# Mutating an antibody Fv against a cupin domain-containing protein

The target, a cupin domain-containing protein from Pseudomonadota: MAIPHTHPGQPVDIAAAVAAGALSATALFKSRDLEVIRLLIPAGKGLPPHRVPGEITVQCVSGQIEIGLDGESAQLAPGQLLYLTGDAMHSVLAITDACALVTIALQAPSTVL

The starting Fv, with VH and VL each numbered sequentially: VH: QVQLVQSGAELKKPGSSVKVSCKASGYTFTDYSMNWVKQAPGQGLEWIGRIKTEDGTTHYNQDFKDKATLTVDKSTNTAYMELSSLRSEDTAVYYCARFLVYFLADWGQGTLVTVSS VL: DIQMTQSPSTLSASVGDRVTITCKASENIYSYLSWYQQKPGKAPKLLIYGASYLHTGVPSRFSGSGSGTDFTLTISSLQPDDFATYYCGQDRRGNFTFGQGTKVEVK

Modelled complex:
């Protein structure tokens, strides 16, 4: 697992093999406004229902992922992405060994005019 | 703190209808579906259906699709369940419950509906 | 619909006992399982979600395990407050179903 974050202008490899055992979450970088996390998820594993204040995207890089939403689910295949508004409750489940890229907006919206 | 407050007990005659309310507070009402659950006297829990509070889309247990009608009023943060053509087997406590993705996190206190001739 | 079968239907136990309740799904529900406690005259109360996550405020003597089709609720040391009926519930495919319940009563 790479510990050092990437830097502005420096590419980082996203795809990686899913190791046997536990889910792995690696922050690829965290700036003032964004955090980007790579999830490596063994089949049958995932994240329980949770929410974050900011908007997020979940992009499927490899494998098959199911995102649980309010009584519904959305399946993501490689090349597909969805986004969620701030504070939206969701869960993540890997149907097969999967790699996902999660982008989190860290800054709350500023004052409305 | 999440609260779901249901309307009071109802005593009804066979063939009539009843509308039970569930007023929500302590969370953003439109973020979560509202579910309804039946518990007949001495019996277990039976899911009736759910309604997406944002747009009113419903999903019913097949056994209840001709019995129950679910609605919401977003302006008052209130969900409703109407039961039609009441029969004695409709006698039960009815619960509303807030849906968190795949489980029922917060429950109303229940509304007893009694149907007697 | 996915059927949920609990066992046992009734369980007699004493304070301090380790209590185990099982729930079996008729098809794979991964970890989309929740456990509820209900006392007479009261609404059900969520104990566990995602098969094993303890809901806020639930005592740590409660635990859940399992995935796929076989799930277990365990009370490590039964307390007087734990005599109640327990239900499992699932919503893998959008049709929520409950187990028939397990009544835990005084031996």
């Amino acid at each position: 697992m790479a510990i050092p974050h990437t830097h502005p202008g420096q590419p980082v490899d996203i795809a990686a093999a899913v190791a046997a055992g536990a889910l792995s979450a690696t922050a690829l970088f965290k700036s003032r406004d964004l955090e980007v996390i790579r999830l490596l998820i063994p089949a049958g594993k995932g994240l329980p229902p949770h929410r974050v204040p900011g908007e997020i995207t979940v992009q499927c890089v490899s494998g098959q992922i199911e995102i649980g939403l309010d009584g519904e689910s959305a399946q993501l295949a490689p090349g597909q992405l969805l986004y969620l508004t701030g504070d939206a409750m969701h869960s993540v489940l890997a149907i097969t060994d999967a790699c996902a890229l999660v982008t989190i907006a860290l800054q709350a919206p500023s004052t409305v005019l | 703190q999440v609260q779901l407050v249901q309307s009071g007990a109802e005593l009804k005659k066979p063939g009539s209808s009843v509308k039970v309310s569930c007023k929500a507070s302590g969370y953003t009402f439109t973020d979560y579906s509202m579910n309804w659950v039946k518990q007949a006297p001495g019996q277990g829990l039976e899911w009736i259906g759910r309604i997406k509070t944002e747009d009113g889309t419903t999903h019913y247990n097949q056994d209840f699709k001709d019995k129950a009608t679910l609605t919401v009023d977003k302006s008052t943060n209130t969900a409703y369940m109407e039961l039609s053509s009441l029969r004695s087997e409709d006698t039960a406590v009815y619960y509303c419950a807030r849906f968190l993705v795949y489980f029922l996190a917060d429950w109303g206190q229940g509304t007893l509906v009694t149907v007697s001739s | 619909d996915i059927q949920m079968t609990q066992s046992p239907s009734t369980l007699s136990a004493s304070v301090g006992d380790r209590v185990t309740i099982t729930c079996k799904a008729s098809e794979n529900i991964y970890s989309y399982l929740s456990w509820y406690q209900q006392k007479p005259g009261k609404a059900p109360k969520l104990l566990i979600y995602g098969a094993s996550y303890l809901h806020t405020g639930v005592p740590s003597r409660f635990s859940g395990s399992g995935s796929g089709t076989d799930f277990t609720l365990t009370i490590s040391s039964l307390q007087p407050d734990d005599f109640a009926t327990y239900y499992c519930g699932q919503d893998r495919r959008g049709n929520f179903t409950f187990g028939q319940g397990t009544k835990v009563e005084v031996k």

All structures and effects on binding here are computed, not measured, and reflect how a structure prediction model judges the interface.

## Step 1

In what direction, if any, would VH Lys52Ile move predicted binding to the target?

Result: Downward. The mutation replaces a flexible, positively charged side chain in CDR-H2 with a branched hydrocarbon that cannot form salt bridges or hydrogen bonds. Neither version is placed reliably on the target, so no particular contact can be blamed. The starting design remains the baseline, the best design so far, on which each step is built and judged.

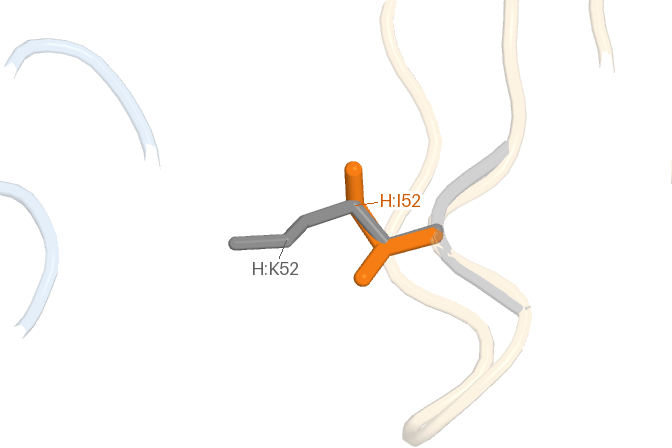
VH Lys52Ile, with the old binder laid onto the new pose and no target residue near enough to draw; close-ups show old side chains in gray, new ones in orange and target residues in blue. Each close-up shows one of several predicted models, with close polar atoms joined by dashes; the text goes by what most predictions agree on, which may be fewer bonds.

## Step 2

Is VH Tyr102Phe/Phe103Asp a good idea or a bad idea for binding?

Result: A bad idea; predicted binding drops. In CDR-H3, position 102 loses its hydroxyl and position 103 trades an aromatic ring for a negative charge. The pose is uncertain before and after, leaving the cause open. Neither mutation is kept.

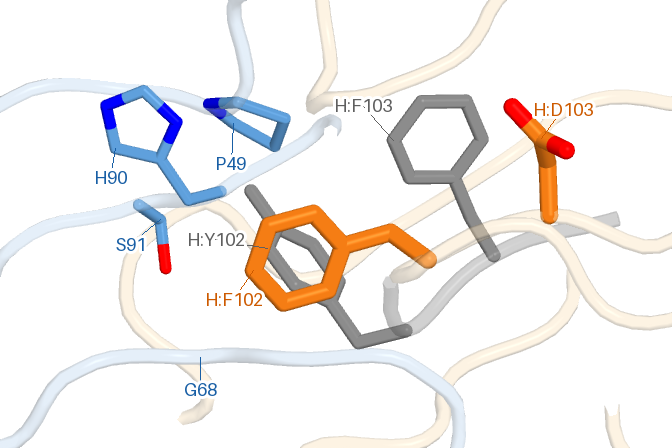
VH Tyr102Phe/Phe103Asp with target Pro49, Gly68, His90 and Ser91.

## Step 3

For the VH Lys52Ile/VL Tyr30Met variant, what is the direction of any change in binding?

Result: Downward: modelled binding deteriorates, and the baseline stands. The CDR-H2 mutation from step 1 is joined by a flexible thioether in place of a CDR-L1 ring, still without a dependable pose. Since VH Lys52Ile is unfavorable alone, the methionine may or may not add to the loss.

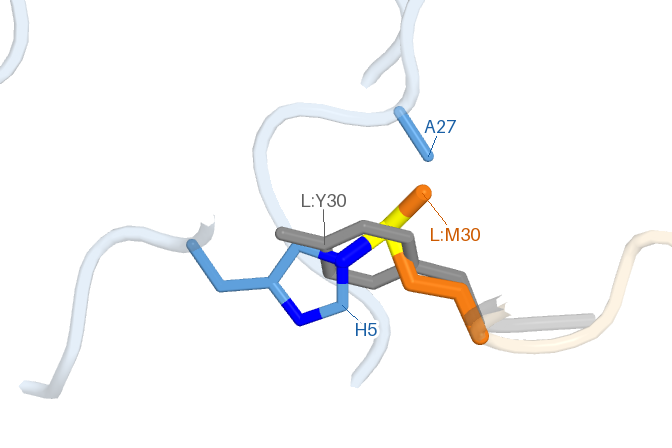
VL Tyr30Met with target His5 and Ala27, the old binder laid onto the new pose.

## Step 4

Which way, if at all, would VH Val101Asn/VL Tyr53Leu move binding?

Result: Downward, by prediction. A small hydrophobic residue in CDR-H3 becomes a polar amide, while CDR-L2 gives up an aromatic ring. There are no trustworthy contacts to say which matters, and the pair is discarded.

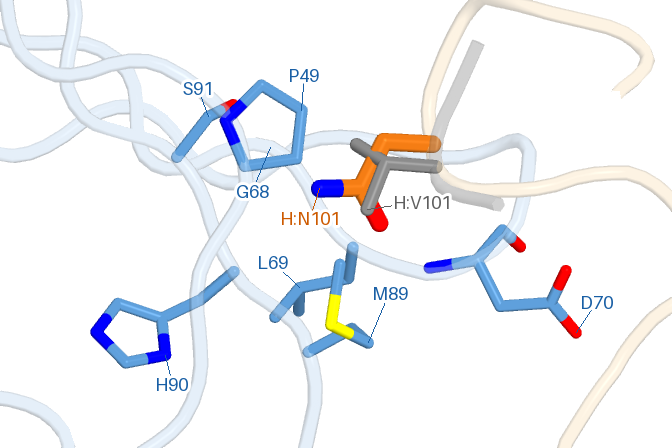
VH Val101Asn with target Pro49, Gly68, Leu69, Asp70, Met89, His90 and Ser91.

## Step 5

VH Ser33Tyr/VL Tyr30His: good idea or bad idea for binding?

Result: Bad idea; computed binding falls. CDR-H1 gains considerable bulk, and CDR-L1 receives a smaller, more polar ring. The Fv still has no settled position on the target, so a clash or a lost contact would be only a guess. The baseline is unchanged.

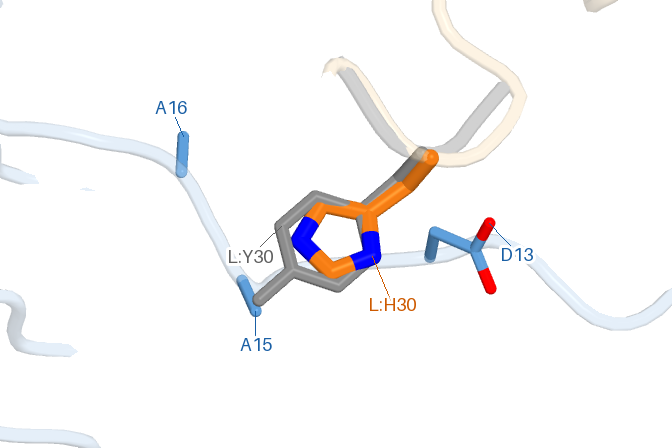
VL Tyr30His with target Asp13, Ala15 and Ala16, the old binder laid onto the new pose.

## Step 6

For VH Tyr102Glu/VL Tyr53Asn, indicate the direction of any change in binding.

Result: Downward: binding is expected to weaken. Tyrosines in CDR-H3 and CDR-L2 give way to an acid and an amide. Losing their broad ring surfaces could be costly, though the unresolved pose cannot confirm this. Both mutations are dropped.

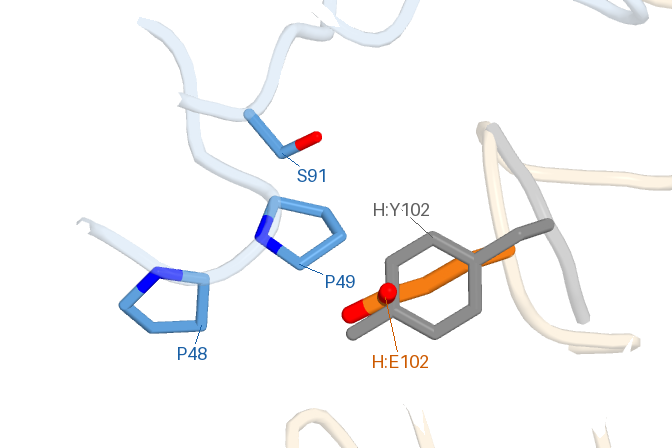
VH Tyr102Glu with target Pro48, Pro49 and Ser91.

## Step 7

In what direction, if any, would VH Leu100Phe/Tyr102Leu shift binding?

Result: Downward in the model, so the baseline stays. CDR-H3 remains hydrophobic, but an aromatic ring effectively moves from position 102 to 100. This suggests that shape matters as well as oiliness, although neither design offers reliable contacts to check.

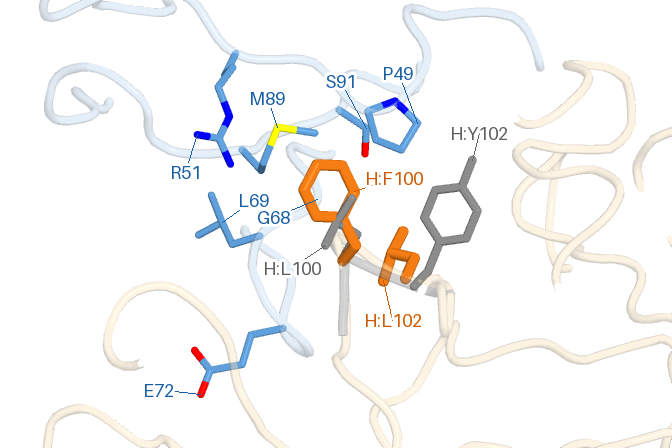
VH Leu100Phe/Tyr102Leu with target Pro49, Arg51, Gly68, Leu69, Glu72, Met89 and Ser91.

## Step 8

Would VH Val101Asp/VL Tyr30Pro be a good or a bad idea for binding?

Result: A bad one; predicted affinity declines. Aspartate puts a charge in CDR-H3 that would be expensive to bury, and proline restricts the CDR-L1 backbone. Either might hurt, but the docking remains too uncertain to tell. The pair is set aside.

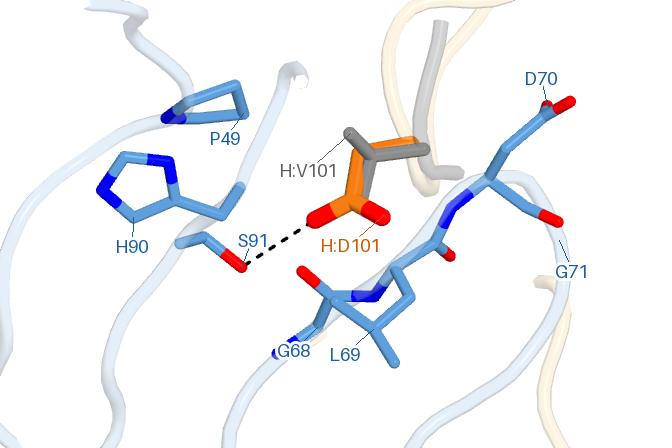
VH Val101Asp with target Pro49, Gly68, Leu69, Asp70, Gly71, His90 and Ser91.

## Step 9

For the VH Arg50Asn/Lys52Arg variant, which way does binding change, if at all?

Result: Downward: computed binding worsens. CDR-H2 loses a long, positive side chain at 50 and keeps its charge at 52 in a bulkier form. No credible pose emerges to explain the decline, and the baseline holds.

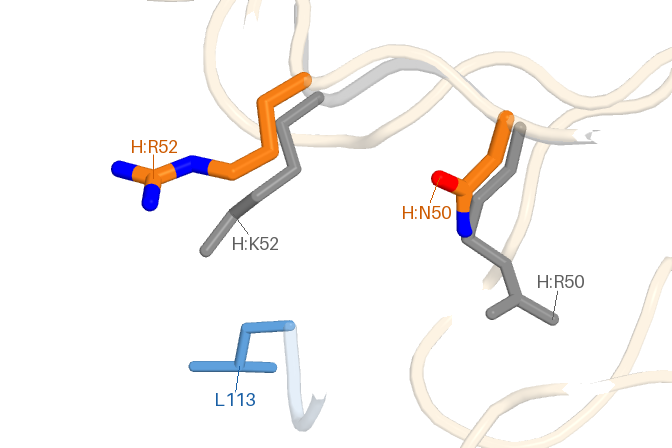
VH Arg50Asn/Lys52Arg with target Leu113, the old binder laid onto the new pose.

## Step 10

In what direction, if any, would VH Phe99Tyr/VL Tyr30Lys move binding?

Result: Downward, the model predicts, and neither mutation is kept. A CDR-H3 ring gains a hydroxyl while a CDR-L1 ring becomes a charged chain, with the pose still undetermined. Methionine, histidine, proline and lysine at VL 30 have all appeared in losing variants, but always beside another mutation.

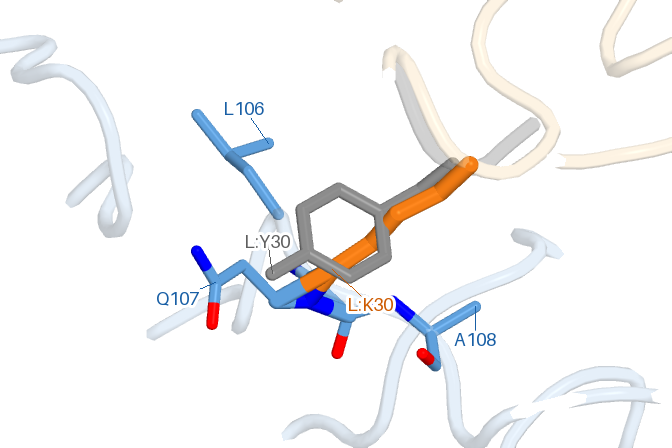
VL Tyr30Lys with target Leu106, Gln107 and Ala108, the old binder laid onto the new pose.

## Step 11

VH Tyr32Asp/Val101Leu: a good idea for binding, or a bad one?

Result: Bad idea; modelled binding drops. CDR-H1 exchanges a ring for a short acid, and the CDR-H3 valine becomes longer and differently branched. Without a firm placement on the target, contacts offer no explanation. The starting design is still the baseline.

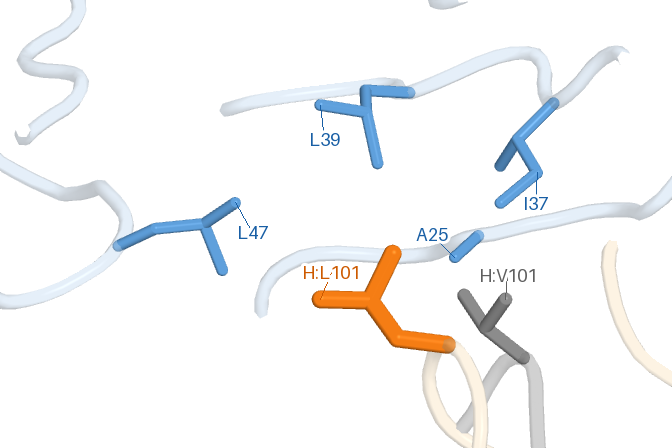
VH Val101Leu with target Ala25, Ile37, Leu39 and Leu47, the old binder laid onto the new pose.

## Step 12

For VH Val101Thr/VL Tyr32Phe, give the direction of any change in binding.

Result: Downward: predicted binding deteriorates. Both mutations nearly preserve shape, replacing a methyl with a hydroxyl in CDR-H3 and removing a hydroxyl in CDR-L1. The placement of polar groups may therefore matter, but the pose remains in doubt. The pair is rejected.

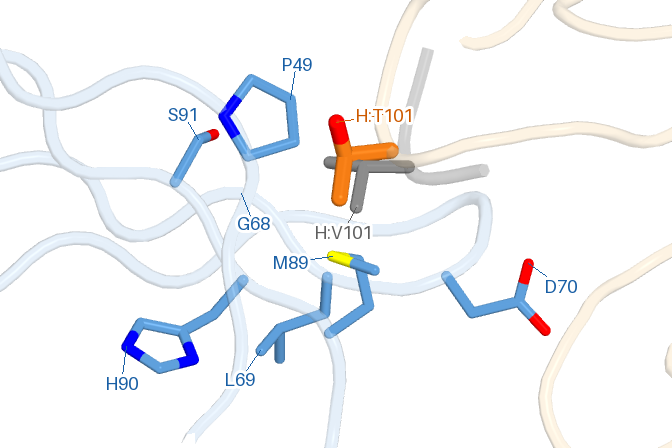
VH Val101Thr with target Pro49, Gly68, Leu69, Asp70, Met89, His90 and Ser91.

## Step 13

Which way, if at all, would VH Asp31Ser move binding to the target?

Result: Upward, and by a large predicted margin. Where the baseline has no reliable pose, this variant settles with VH Ser31, in CDR-H1, just grazing Asp70 in a target loop. So faint a contact is unlikely to supply the gain itself. More plausibly, removing a negative charge relieves repulsion from target Asp70 and lets the surrounding loops dock. VH Asp31Ser joins the baseline.

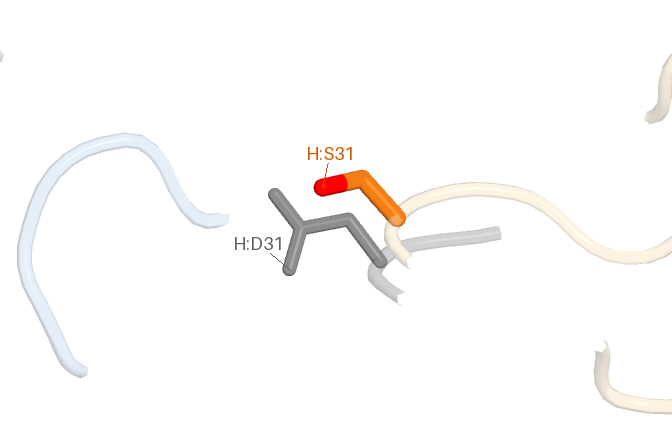
VH Asp31Ser, with no target residue near enough to draw.

## Step 14

Is VH Asp55Tyr/Phe99Leu a good idea or a bad idea for binding?

Result: Good idea; predicted affinity rises. VH 55, in CDR-H2, makes no lasting contact with the target as either residue. In CDR-H3, VH Phe99 rests against target Asp70 and Gly71, whereas the smaller leucine only brushes them. Elsewhere, VH Lys52 now lies against target Asp70, and VL Tyr32 gains a hydrogen bond to Glu66 on a target strand.

The leucine may leave room for a closer fit, or losing another aspartate may suit this acidic site. The two effects cannot be separated, and both mutations are carried forward.

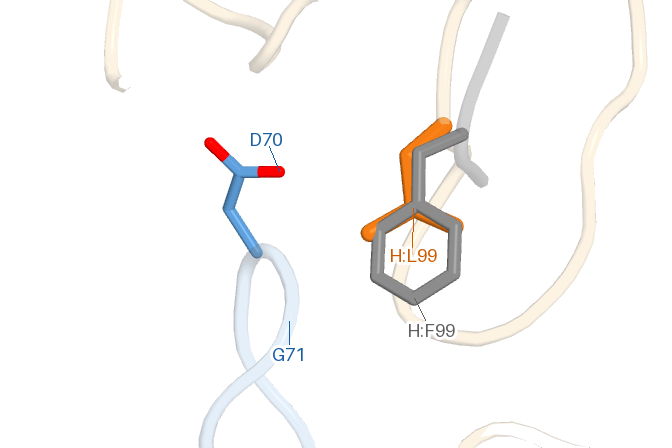
VH Phe99Leu with target Asp70 and Gly71.

## Step 15

For the VH Ser31Pro/Val101Ile variant, indicate the direction of any change in binding.

Result: Downward: modelled binding deteriorates sharply. The mutated positions keep their contacts. VH Pro31 skims target Asp70 as serine does. VH Ile101, like valine, nestles against target Pro49, Gly68, Leu69, Met89 and His90, and forms a backbone-to-backbone hydrogen bond with target Gly71.

The differences lie elsewhere. VH Tyr32 loses contact with target Met89, and VH Lys52 loses both its packing against target Asp70 and its hydrogen bond to that residue's backbone. VL Tyr30 gains contact with target Gly44, and VL Tyr32 a hydrogen bond to target Ser91, evidently without compensating. A stiffer CDR-H1 or the extra bulk at VH 101 may tilt the Fv, but neither is tested alone. The baseline stays as it is.

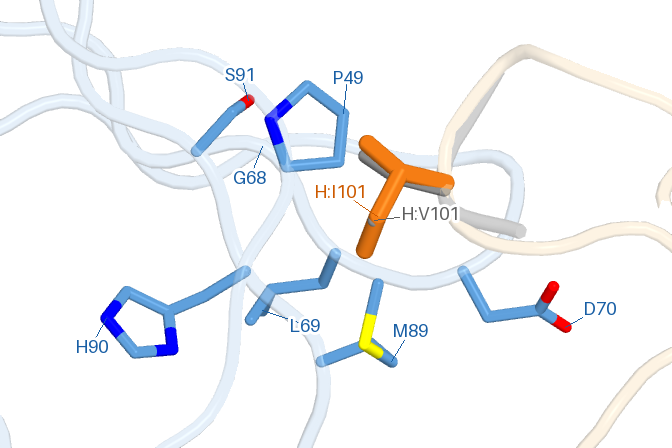
VH Val101Ile with target Pro49, Gly68, Leu69, Asp70, Met89, His90 and Ser91.

## Step 16

In what direction, if any, would VH Phe103Tyr/VL Gly94Lys move binding?

Result: Upward, according to the prediction. Either ring at VH 103 leans on Pro49 in a target loop, in keeping with the way aromatic faces pair with proline. In CDR-L3, VL Gly94 lightly touches target Gly71, while lysine has no persistent partner. These contacts do not explain the gain. Added positive charge might help near an acidic surface, but neither mutation can claim the credit alone. Both enter the baseline.

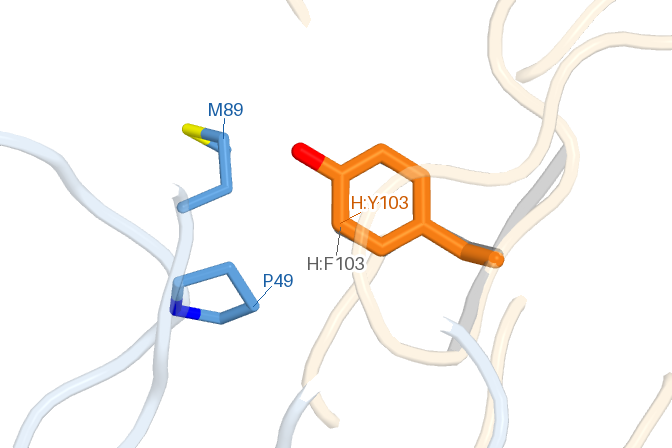
VH Phe103Tyr with target Pro49 and Met89.

## Step 17

VH Leu100Thr: good idea or bad idea for binding?

Result: Neither, really. Predicted binding holds about steady. Threonine in this CDR-H3 position sits against Met89 in a target loop just as leucine does, suggesting that a smaller, partly polar side chain suffices. VH Tyr32 loses its hydrogen bond to target Arg51 at little apparent cost. With no clear gain, the baseline keeps leucine.

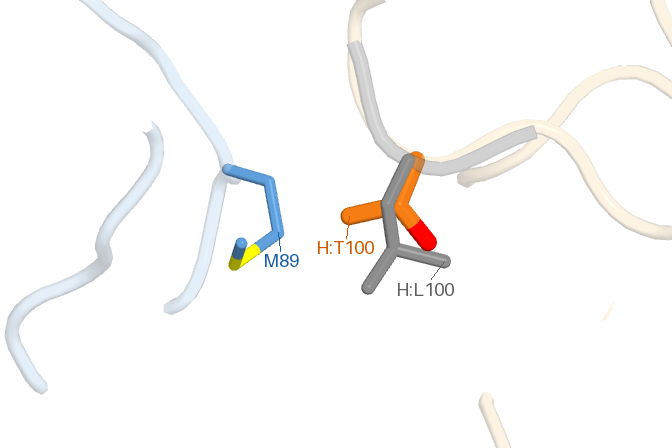
VH Leu100Thr with target Met89.

## What this target wants from a binder

The best design comes from step 16 and carries VH Asp31Ser/Asp55Tyr/Phe99Leu/Phe103Tyr and VL Gly94Lys. Its predicted binding is far better than the start's, though its interface is modelled with only moderate confidence.

Its sequence: VH: QVQLVQSGAELKKPGSSVKVSCKASGYTFTSYSMNWVKQAPGQGLEWIGRIKTEYGTTHYNQDFKDKATLTVDKSTNTAYMELSSLRSEDTAVYYCARLLVYYLADWGQGTLVTVSS VL: DIQMTQSPSTLSASVGDRVTITCKASENIYSYLSWYQQKPGKAPKLLIYGASYLHTGVPSRFSGSGSGTDFTLTISSLQPDDFATYYCGQDRRKNFTFGQGTKVEVK

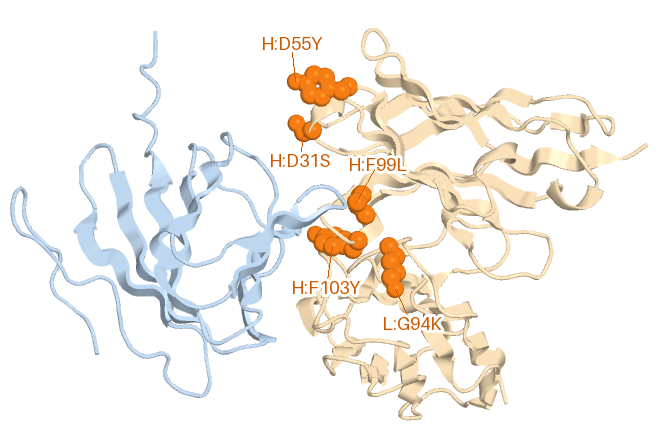
The whole final complex, with the target in pale blue, the binder in pale orange and side chains that differ from the start as orange spheres.

The predictions favor a compact hydrophobic center surrounded by aromatic rings. VH Val101 fits against target Pro49, Gly68, Leu69, Met89 and His90, with a backbone hydrogen bond to target Gly71. VH Tyr102, VH Tyr103 and framework VL Tyr49 gather around target Pro49, and VL Tyr53 meets target Pro48. VL Tyr30 covers target Leu93 and Ile95. VH Tyr32 hydrogen-bonds to target Arg51 and shares target Met89 with VH 100, where leucine and threonine do about equally well.

Around the target's acidic residues, the models favor positive charges and hydrogen-bond donors. VH Ser33 hydrogen-bonds to target Asp70, and VH Arg50 to the backbone of target Gly71. VH Lys52 engages target Asp70 and forms a salt bridge with target Glu72. Target Glu66 takes a salt bridge from VL Arg92 and a hydrogen bond from VL Tyr32, which also contacts target Leu93.

The clearest predicted preferences, each from a single mutation, are serine over aspartate at VH 31 and lysine over isoleucine at VH 52. More tentatively, because the evidence comes from pairs, the predictions argue against proline at VH 31 and against replacing VH Val101, VH Tyr102, VL Tyr30 or VL Tyr53.